# Side-chain changes in a nanobody designed against BAF

The starting design is a nanobody of 116 residues that lies across a mostly helical face of BAF nuclear assembly factor 1 from Osteoglossocephalai, a group of bony fishes. All structures and binding outcomes described here are computational predictions, and none comes from an assay.

Target sequence: MSSTSQKHKDFVAEPMGEKKVTALAGIGDALGKRLEDKGFDKAYVVLGQFLVLKKDEELFRDWLKDTCSANSKQQGDCYGCLREWCDSFL

Starting nanobody sequence: EVQLVESGGGQVETGGSLRLSCQASGSDFSRFFMAWFRQRPGKEREFVATITPVGGTTTYGSSVKGRFTISRDNAKSTVYLQMNSLKPEDTAVYYCYAVDVAVASWGQGTQVTVSS

Modelled complex:
């Protein structure tokens, strides 16, 4: 089942380039600021983290919760966004 | 391609400390996300710690948080794992792992044995 938010659709439609972390589904201004403060200011840095956790859903969701206080929906939206992007472009 | 060689494993008593090293070669170390994973006897390989290539932001598995510290020295192409307050449950083969979008590579592992 695919996520259907417009933010998700926009993100997975093209290479992420230098997009800010807030371009990721589930990551609004508050979460984006917390991520940015810890060095995750670009979507591609969060992609790197996703990859080093071996794309593991539970590890990535836990990381997101611990790092920027993401709730369960925000965790799932971001995970699904990155997973689908990786399936299309990697 | 990046090649990773771990060292510093050994036998230590409960409560003791060890420092693991992982030397990278063959590619620009500074671009890699670096991690430590471990495989305890009879268990699947599990996440221990990771450090970002820029800024040095660290993340830890819940079972090691507060006791282990990951660090890196980009000039030496080396990542470290300082392990304190070791417990028998920390007995495992510890693996270094490096990734960027194009490359993912494992070291061969180093054995850590924590005795009672």
């Amino acid at each position: 089942m695919s996520s259907t938010s417009q933010k998700h659709k926009d993100f997975v439609a093209e290479p992420m380039g230098e997009k800010k972390v807030t371009a990721l589904a589930g990551i609004g201004d508050a979460l984006g600021k917390r991520l940015e403060d810890k060095g995750f200011d670009k979507a591609y840095v969060v992609l790197g983290q996703f990859l080093v956790l071996k794309k593991d859903e539970e590890l990535f969701r836990d990381w997101l919760k611990d790092t920027c206080s993401a709730n369960s929906k925000q965790q799932g939206d971001c995970y699904g966004c990155l997973r689908e992007w990786c399936d299309s472009f990697l | 391609e990046v090649q990773l060689v771990e060292s510093g494993g050994g036998q230590v008593e409960t409560g003791g400390s060890l420092r693991l090293s992982c030397q990278a070669s063959g590619s620009d170390f500074s671009r890699f996300f670096m991690a430590w994973f471990r495989q305890r006897p009879g268990k699947e390989r599990e996440f221990v710690a990771t450090i970002t290539p820029v800024g040095g932001t660290t993340t830890y598995g819940s079972s090691v948080k507060g006791r282990f510290t990951i660090s890196r020295d980009n000039a030496k192409s080396t990542v470290y794992l300082q392990m304190n307050s070791l417990k028998p449950e920390d007995t495992a083969v510890y693996y270094c792992y490096a990734v960027d979008v194009a490359v993912a590579s494992w070291g061969q592992g180093t054995q850590v044995t924590v005795s009672s």

Residues are numbered sequentially along each chain, not by an antibody scheme. Binder Phe33, in CDR1, rests on the target's Val45, Gly48, Gln49 and Val52. From CDR2, Thr50 meets target Val52, Thr52 and Thr57 lie against target Phe40, and Thr57 and Thr59 form hydrogen bonds to the target's Lys38 backbone and Trp63, respectively. In CDR3, Tyr97 and Val99 cover the target's Leu51, Val52 and Lys54. The framework adds Phe37 and Trp106 beside target Lys54, and Phe47 against target Leu53 and Leu59.

Each mutant is built on, and compared with, the best design so far, called the template.

## 1. Positions 31 and 102

With arginine 31 changed to alanine and alanine 102 to leucine, the binder is predicted to grip the target about as well as before. Neither position, in CDR1 and CDR3 respectively, keeps steady contact with the target in either form, which probably explains the indifference. Binder Val101 settles against target Leu90 without evident benefit. The starting design remains the template.

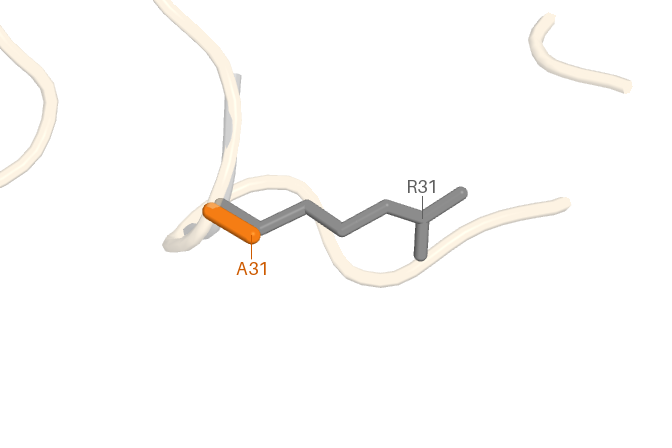
Arginine 31 to alanine, with the old side chain gray and the new one orange; target residues, blue in the close-ups, are too distant to be drawn here. Here and below, any dashes link polar atoms that lie close in one sampled model; the text follows the consensus of the predictions, so the two can differ.

## 2. Positions 97 and 99

For the mutant changing tyrosine 97 to phenylalanine and valine 99 to glutamate, predicted affinity declines steeply. No reliable pose emerges. In the template, both CDR3 residues touch target Val52, with Tyr97 also reaching target Lys54 and Val99 target Leu51. Removing a hydroxyl or placing a carboxylate on this nonpolar patch could each be costly, and the pair cannot be separated.

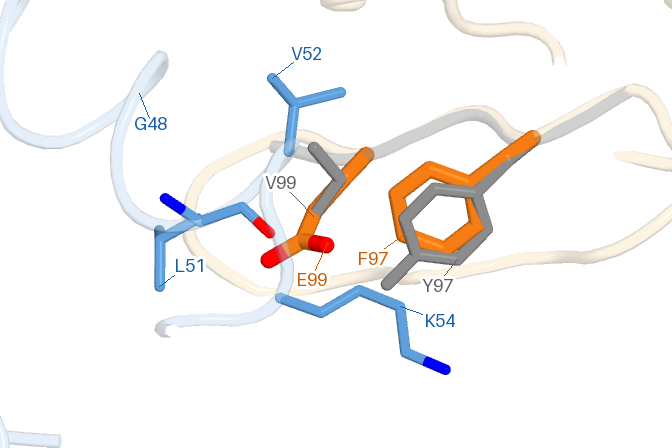
Valine 99 to glutamate and tyrosine 97 to phenylalanine, laid onto the template's pose beside target Gly48, Leu51, Val52 and Lys54.

## 3. Position 50

If the binder's threonine 50 becomes glutamate, it is expected to bind far worse. The small CDR2 threonine sits directly against target Val52, whereas the mutant cannot be placed with confidence. A longer, charged side chain probably finds neither room nor a compensating partner there.

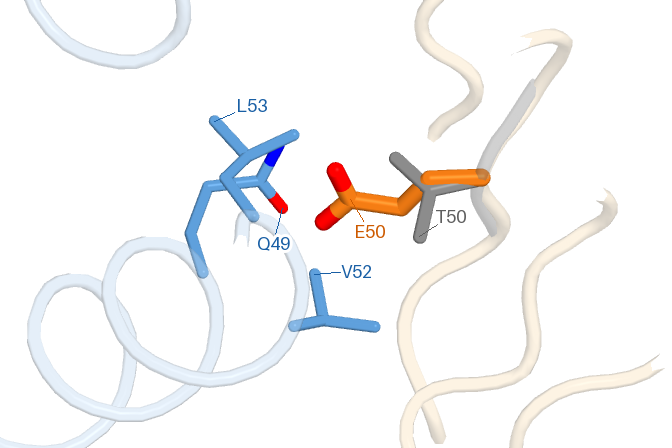
Threonine 50 to glutamate, superimposed on the template's pose with target Gln49, Val52 and Leu53.

## 4. Position 33

Changing phenylalanine 33 to leucine seems to hurt predicted binding badly. The CDR1 ring spans the target's Val45, Gly48, Gln49 and Val52, and without it no dependable pose is found. Glycine leaves an open spot on a helix that a flat ring can cover. Leucine, although hydrophobic, presumably cannot supply the same broad face.

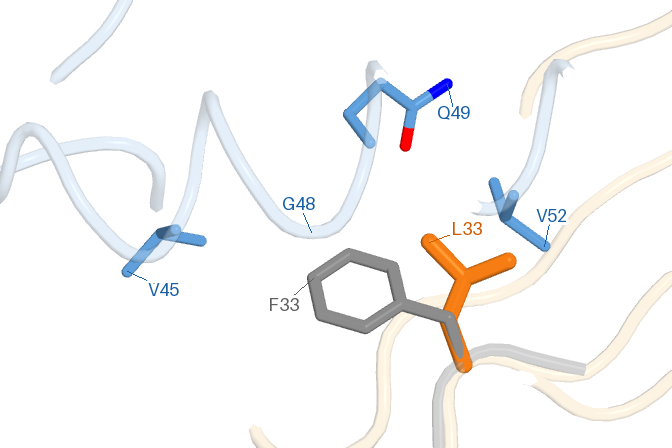
Phenylalanine 33 to leucine, laid onto the template's pose over target Val45, Gly48, Gln49 and Val52.

## 5. Position 52

Modeling suggests that, on changing threonine 52 to isoleucine, the binder loses affinity. Both side chains touch target Phe40 from CDR2, so the contacts do not explain the loss. Threonine's size or hydroxyl may suit this loop of the target better.

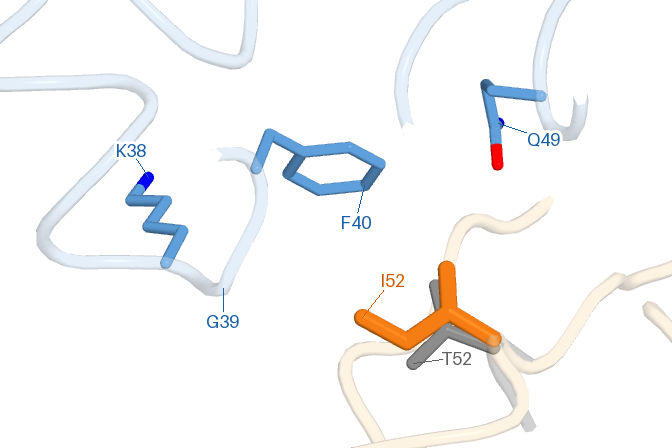
Threonine 52 to isoleucine, near target Lys38, Gly39, Phe40 and Gln49.

## 6. Position 50

With threonine 50 changed to histidine, the binder's predicted grip is much weaker. The threonine's contact with target Val52 gives way to an unresolved pose. Histidine is mostly uncharged yet fares as badly as glutamate, which points toward bulk as a shared problem.

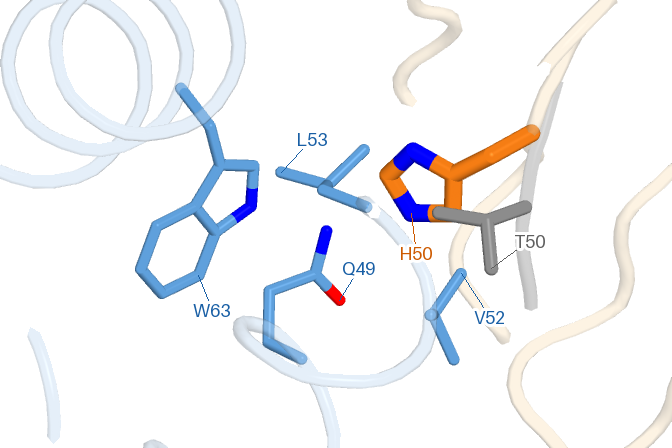
Threonine 50 to histidine, with target Gln49, Val52, Leu53 and Trp63.

## 7. Positions 31 and 104

For the mutant changing arginine 31 to valine and alanine 104 to glutamate, computed affinity improves. Position 31 still makes no lasting contact, but Glu104 in CDR3 forms a salt bridge with target Lys54, which the alanine did not engage. Binder Thr59 also shifts its hydrogen bond from target Trp63 to target Gln49. The charge pair is a plausible source of the gain, although it is not tested alone. This mutant becomes the template.

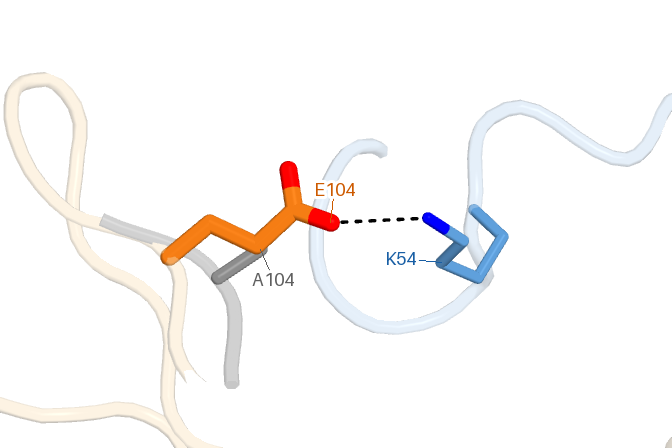
Alanine 104 to glutamate, beside target Lys54.

## 8. Positions 35 and 104

If alanine 35 becomes serine and glutamate 104 becomes isoleucine, the binder is expected to bind much more weakly. No convincing pose is obtained. Isoleucine cannot keep the salt bridge to target Lys54, and serine adds a hydroxyl where Ala35, in CDR1, only grazed target Val52. The starting design docks without that bridge, so its loss may not be the whole explanation.

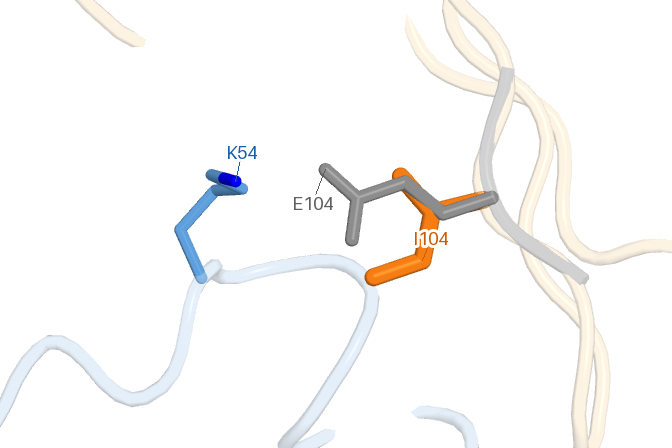
Glutamate 104 to isoleucine, laid onto the template's pose next to target Lys54.

## 9. Positions 52 and 101

Changing threonine 52 to glycine and valine 101 to leucine appears to do great harm to predicted binding. Glycine gives up the contact with target Phe40 and may loosen CDR2. In CDR3, Val101 only brushed the target's Leu47, Leu51 and Leu90, while Leu101 rests firmly on Leu47. That added packing does not rescue the pair, though either change could contribute to the loss.

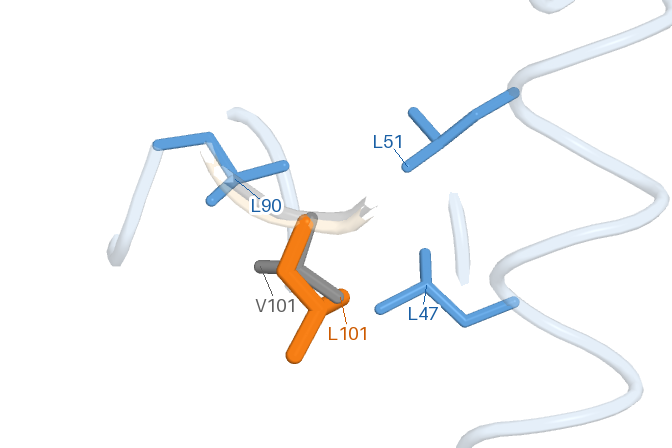
Valine 101 to leucine, among target Leu47, Leu51 and Leu90.

## 10. Positions 57 and 99

Modeling suggests that, on changing threonine 57 to serine and valine 99 to arginine, the binder gains affinity. Ser57 stays against target Phe40 but lacks the hydrogen bond to the target's Lys38 backbone. Arg99 keeps valine's contacts with target Leu51 and Val52, plausibly because its long aliphatic stem can lie on them while the charge reaches solvent, something the shorter glutamate does less easily. Binder Val101 gains contact with target Leu90, and binder Trp106 leaves target Lys54. These shifts do not clearly account for the gain, but both changes pass into the template.

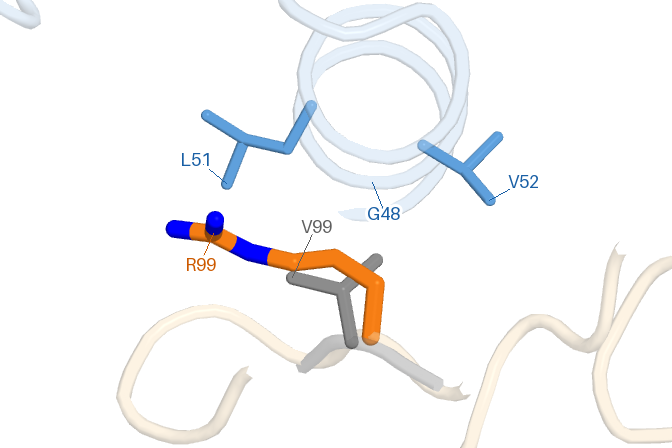
Valine 99 to arginine, with target Gly48, Leu51 and Val52.

## 11. Position 50

With threonine 50 changed to leucine, the binder is predicted to hold the target far less well. Leucine extends beyond target Val52 to Gln49 and Leu53, while binder Val101 loses target Leu90. The wider contact may reflect crowding. Acidic, aromatic and aliphatic replacements all fare poorly here, and all are larger than threonine.

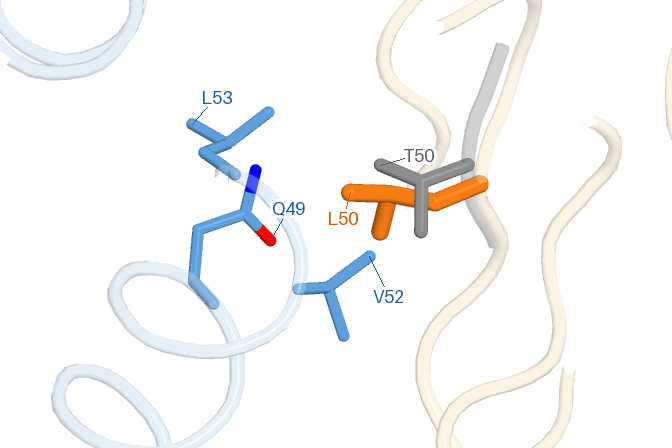
Threonine 50 to leucine, against target Gln49, Val52 and Leu53.

## 12. Position 57

For the serine 57 to lysine mutant, predicted affinity falls sharply. Serine lies against target Phe40, but the lysine mutant has no trustworthy pose. One possible cause is repulsion between the new positive charge and nearby target Lys38.

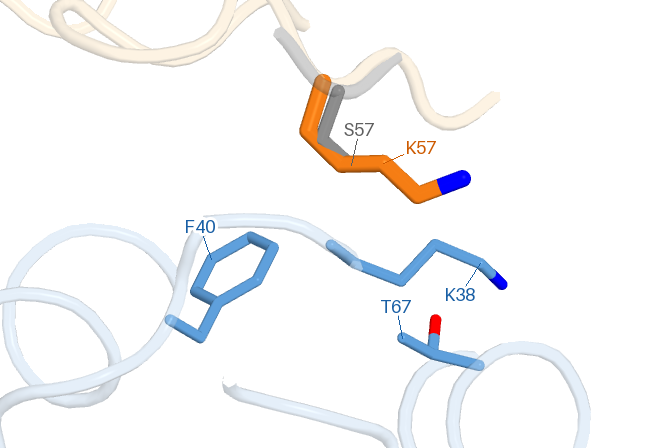
Serine 57 to lysine, superimposed on the template's pose near target Lys38, Phe40 and Thr67.

## 13. Positions 59 and 97

If threonine 59 becomes isoleucine and tyrosine 97 becomes phenylalanine, the binder is expected to bind far worse. Ile59 still touches target Trp63 but cannot form the hydrogen bond to target Gln49. Phe97 retains the contacts with target Val52 and Lys54, and binder Val101 moves from target Leu90 to Leu47. Both mutants containing Phe97 fare very poorly, which casts suspicion on removing the hydroxyl without isolating it.

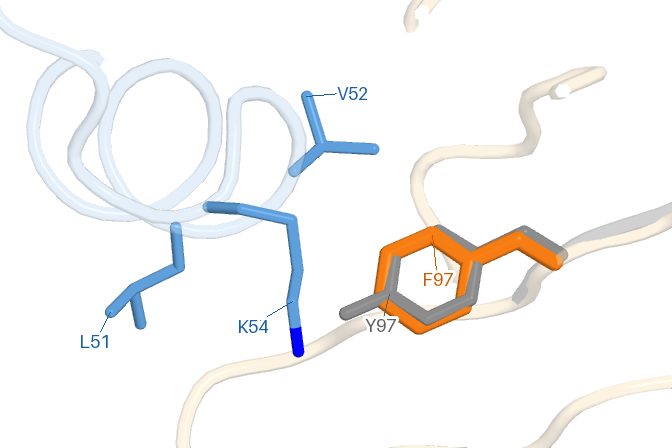
Tyrosine 97 to phenylalanine, beside target Leu51, Val52 and Lys54.

## 14. Position 100

Changing aspartate 100 to leucine seems to weaken modeled binding greatly. The aspartate only skims target Leu51, and leucine makes no stable contact, so the interface offers little explanation. Aspartate may instead help to hold the shape of CDR3.

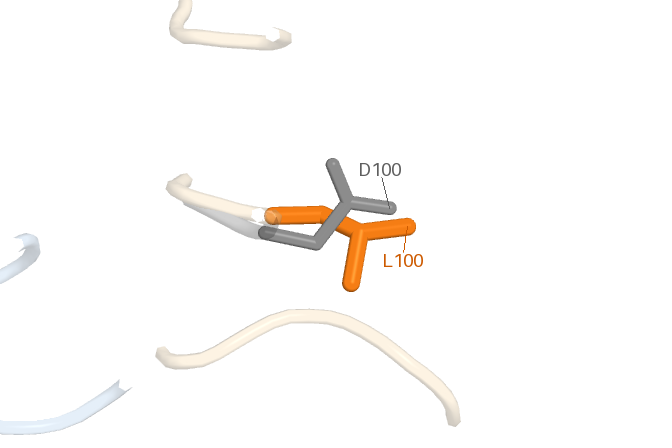
Aspartate 100 to leucine, with no target residue near enough to be drawn.

## 15. Positions 56 and 57

Modeling suggests that, on changing glycine 56 to aspartate and serine 57 to tyrosine, the binder roughly retains its affinity. Like the glycine, Asp56 lightly touches target Lys38, and it also brushes Gly39. Tyr57 extends from target Phe40 to Lys38 and Thr67, forming a hydrogen bond with the latter, and binder Trp106 returns to target Lys54. Position 57 can thus hold a large side chain, at least beside Asp56, but the added contacts bring no net gain. The template is unchanged.

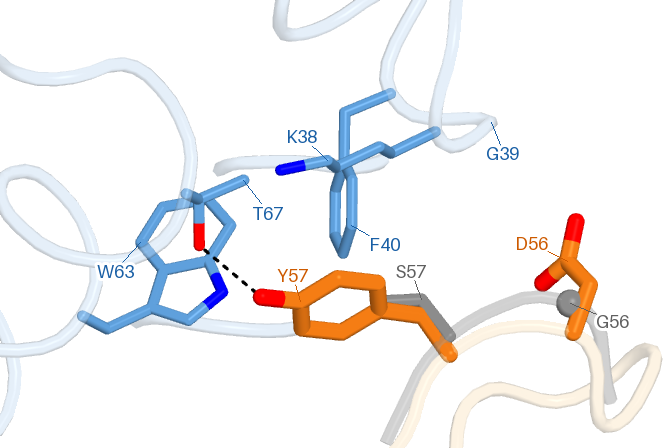
Serine 57 to tyrosine and glycine 56 to aspartate, with target Lys38, Gly39, Phe40, Trp63 and Thr67.

## 16. Position 59

With threonine 59 changed to phenylalanine, the binder is predicted to grip the target better. This CDR2 position gives up its hydrogen bond to target Gln49, but the ring keeps contact with target Trp63 and adds Leu53 and Asp62. Binder Trp106 also regains target Lys54. Broad aromatic packing apparently outweighs the lost bond, whereas isoleucine, in its paired mutant, reached only Trp63. This mutant becomes the template.

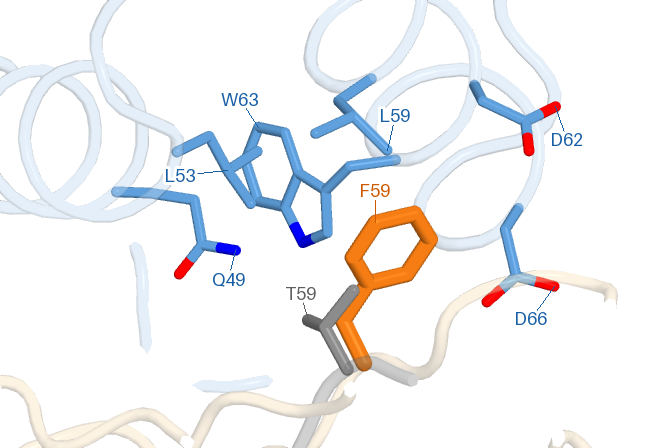
Threonine 59 to phenylalanine, among target Gln49, Leu53, Leu59, Asp62, Trp63 and Asp66.

## 17. Positions 33 and 57

For the mutant changing phenylalanine 33 to threonine and serine 57 to glutamine, computed affinity declines. Thr33 keeps only target Val52, abandoning Val45, Gly48 and Gln49. Gln57 touches target Lys38 as well as Phe40, and binder Trp106 loses target Lys54. The missing ring is the likelier cause, given the earlier leucine result, although glutamine may contribute.

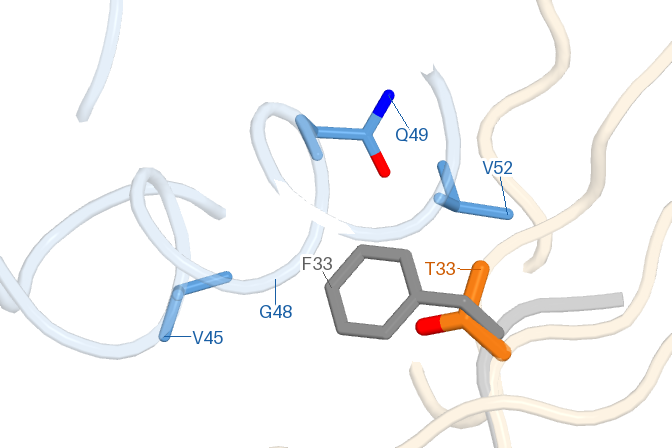
Phenylalanine 33 to threonine, over target Val45, Gly48, Gln49 and Val52.

## The resulting design

The best design is mutant 16, which carries Val31, Ser57, Phe59, Arg99 and Glu104. It is predicted to bind far better than the starting design, through a confidently modeled interface that also includes a salt bridge from framework Lys65 to target Asp66.

Final nanobody sequence: EVQLVESGGGQVETGGSLRLSCQASGSDFSVFFMAWFRQRPGKEREFVATITPVGGSTFYGSSVKGRFTISRDNAKSTVYLQMNSLKPEDTAVYYCYARDVAVESWGQGTQVTVSS

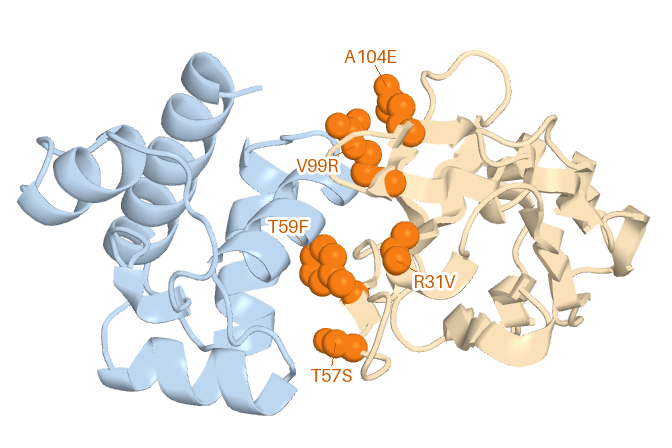
The final complex, with the target pale blue, the binder pale orange and the side chains that differ from the start shown as orange spheres.

## What the target asks of a binder

The predictions favor close, largely nonpolar coverage of the target helix around Val52. They favor phenylalanine at binder position 33, over the target's Gly48, and at position 59, against its Leu53 and Trp63. Position 50 appears to need a side chain as small as threonine, and threonine is also the best residue tried at position 52, beside target Phe40.

Around target Lys54, the favored arrangement combines binder Tyr97 and the untested framework residues Phe37 and Trp106 with an acidic side chain at 104. Arginine at 99 and serine at 57 are favored together, with their separate contributions unknown.

The predictions argue against enlarging position 50, removing the ring at 33, placing lysine at 57 or replacing Asp100 with leucine. Phenylalanine at 97 and glutamate at 99 are suspect, though seen only alongside other changes. Additional contacts are not in themselves a sign of better predicted binding on this surface.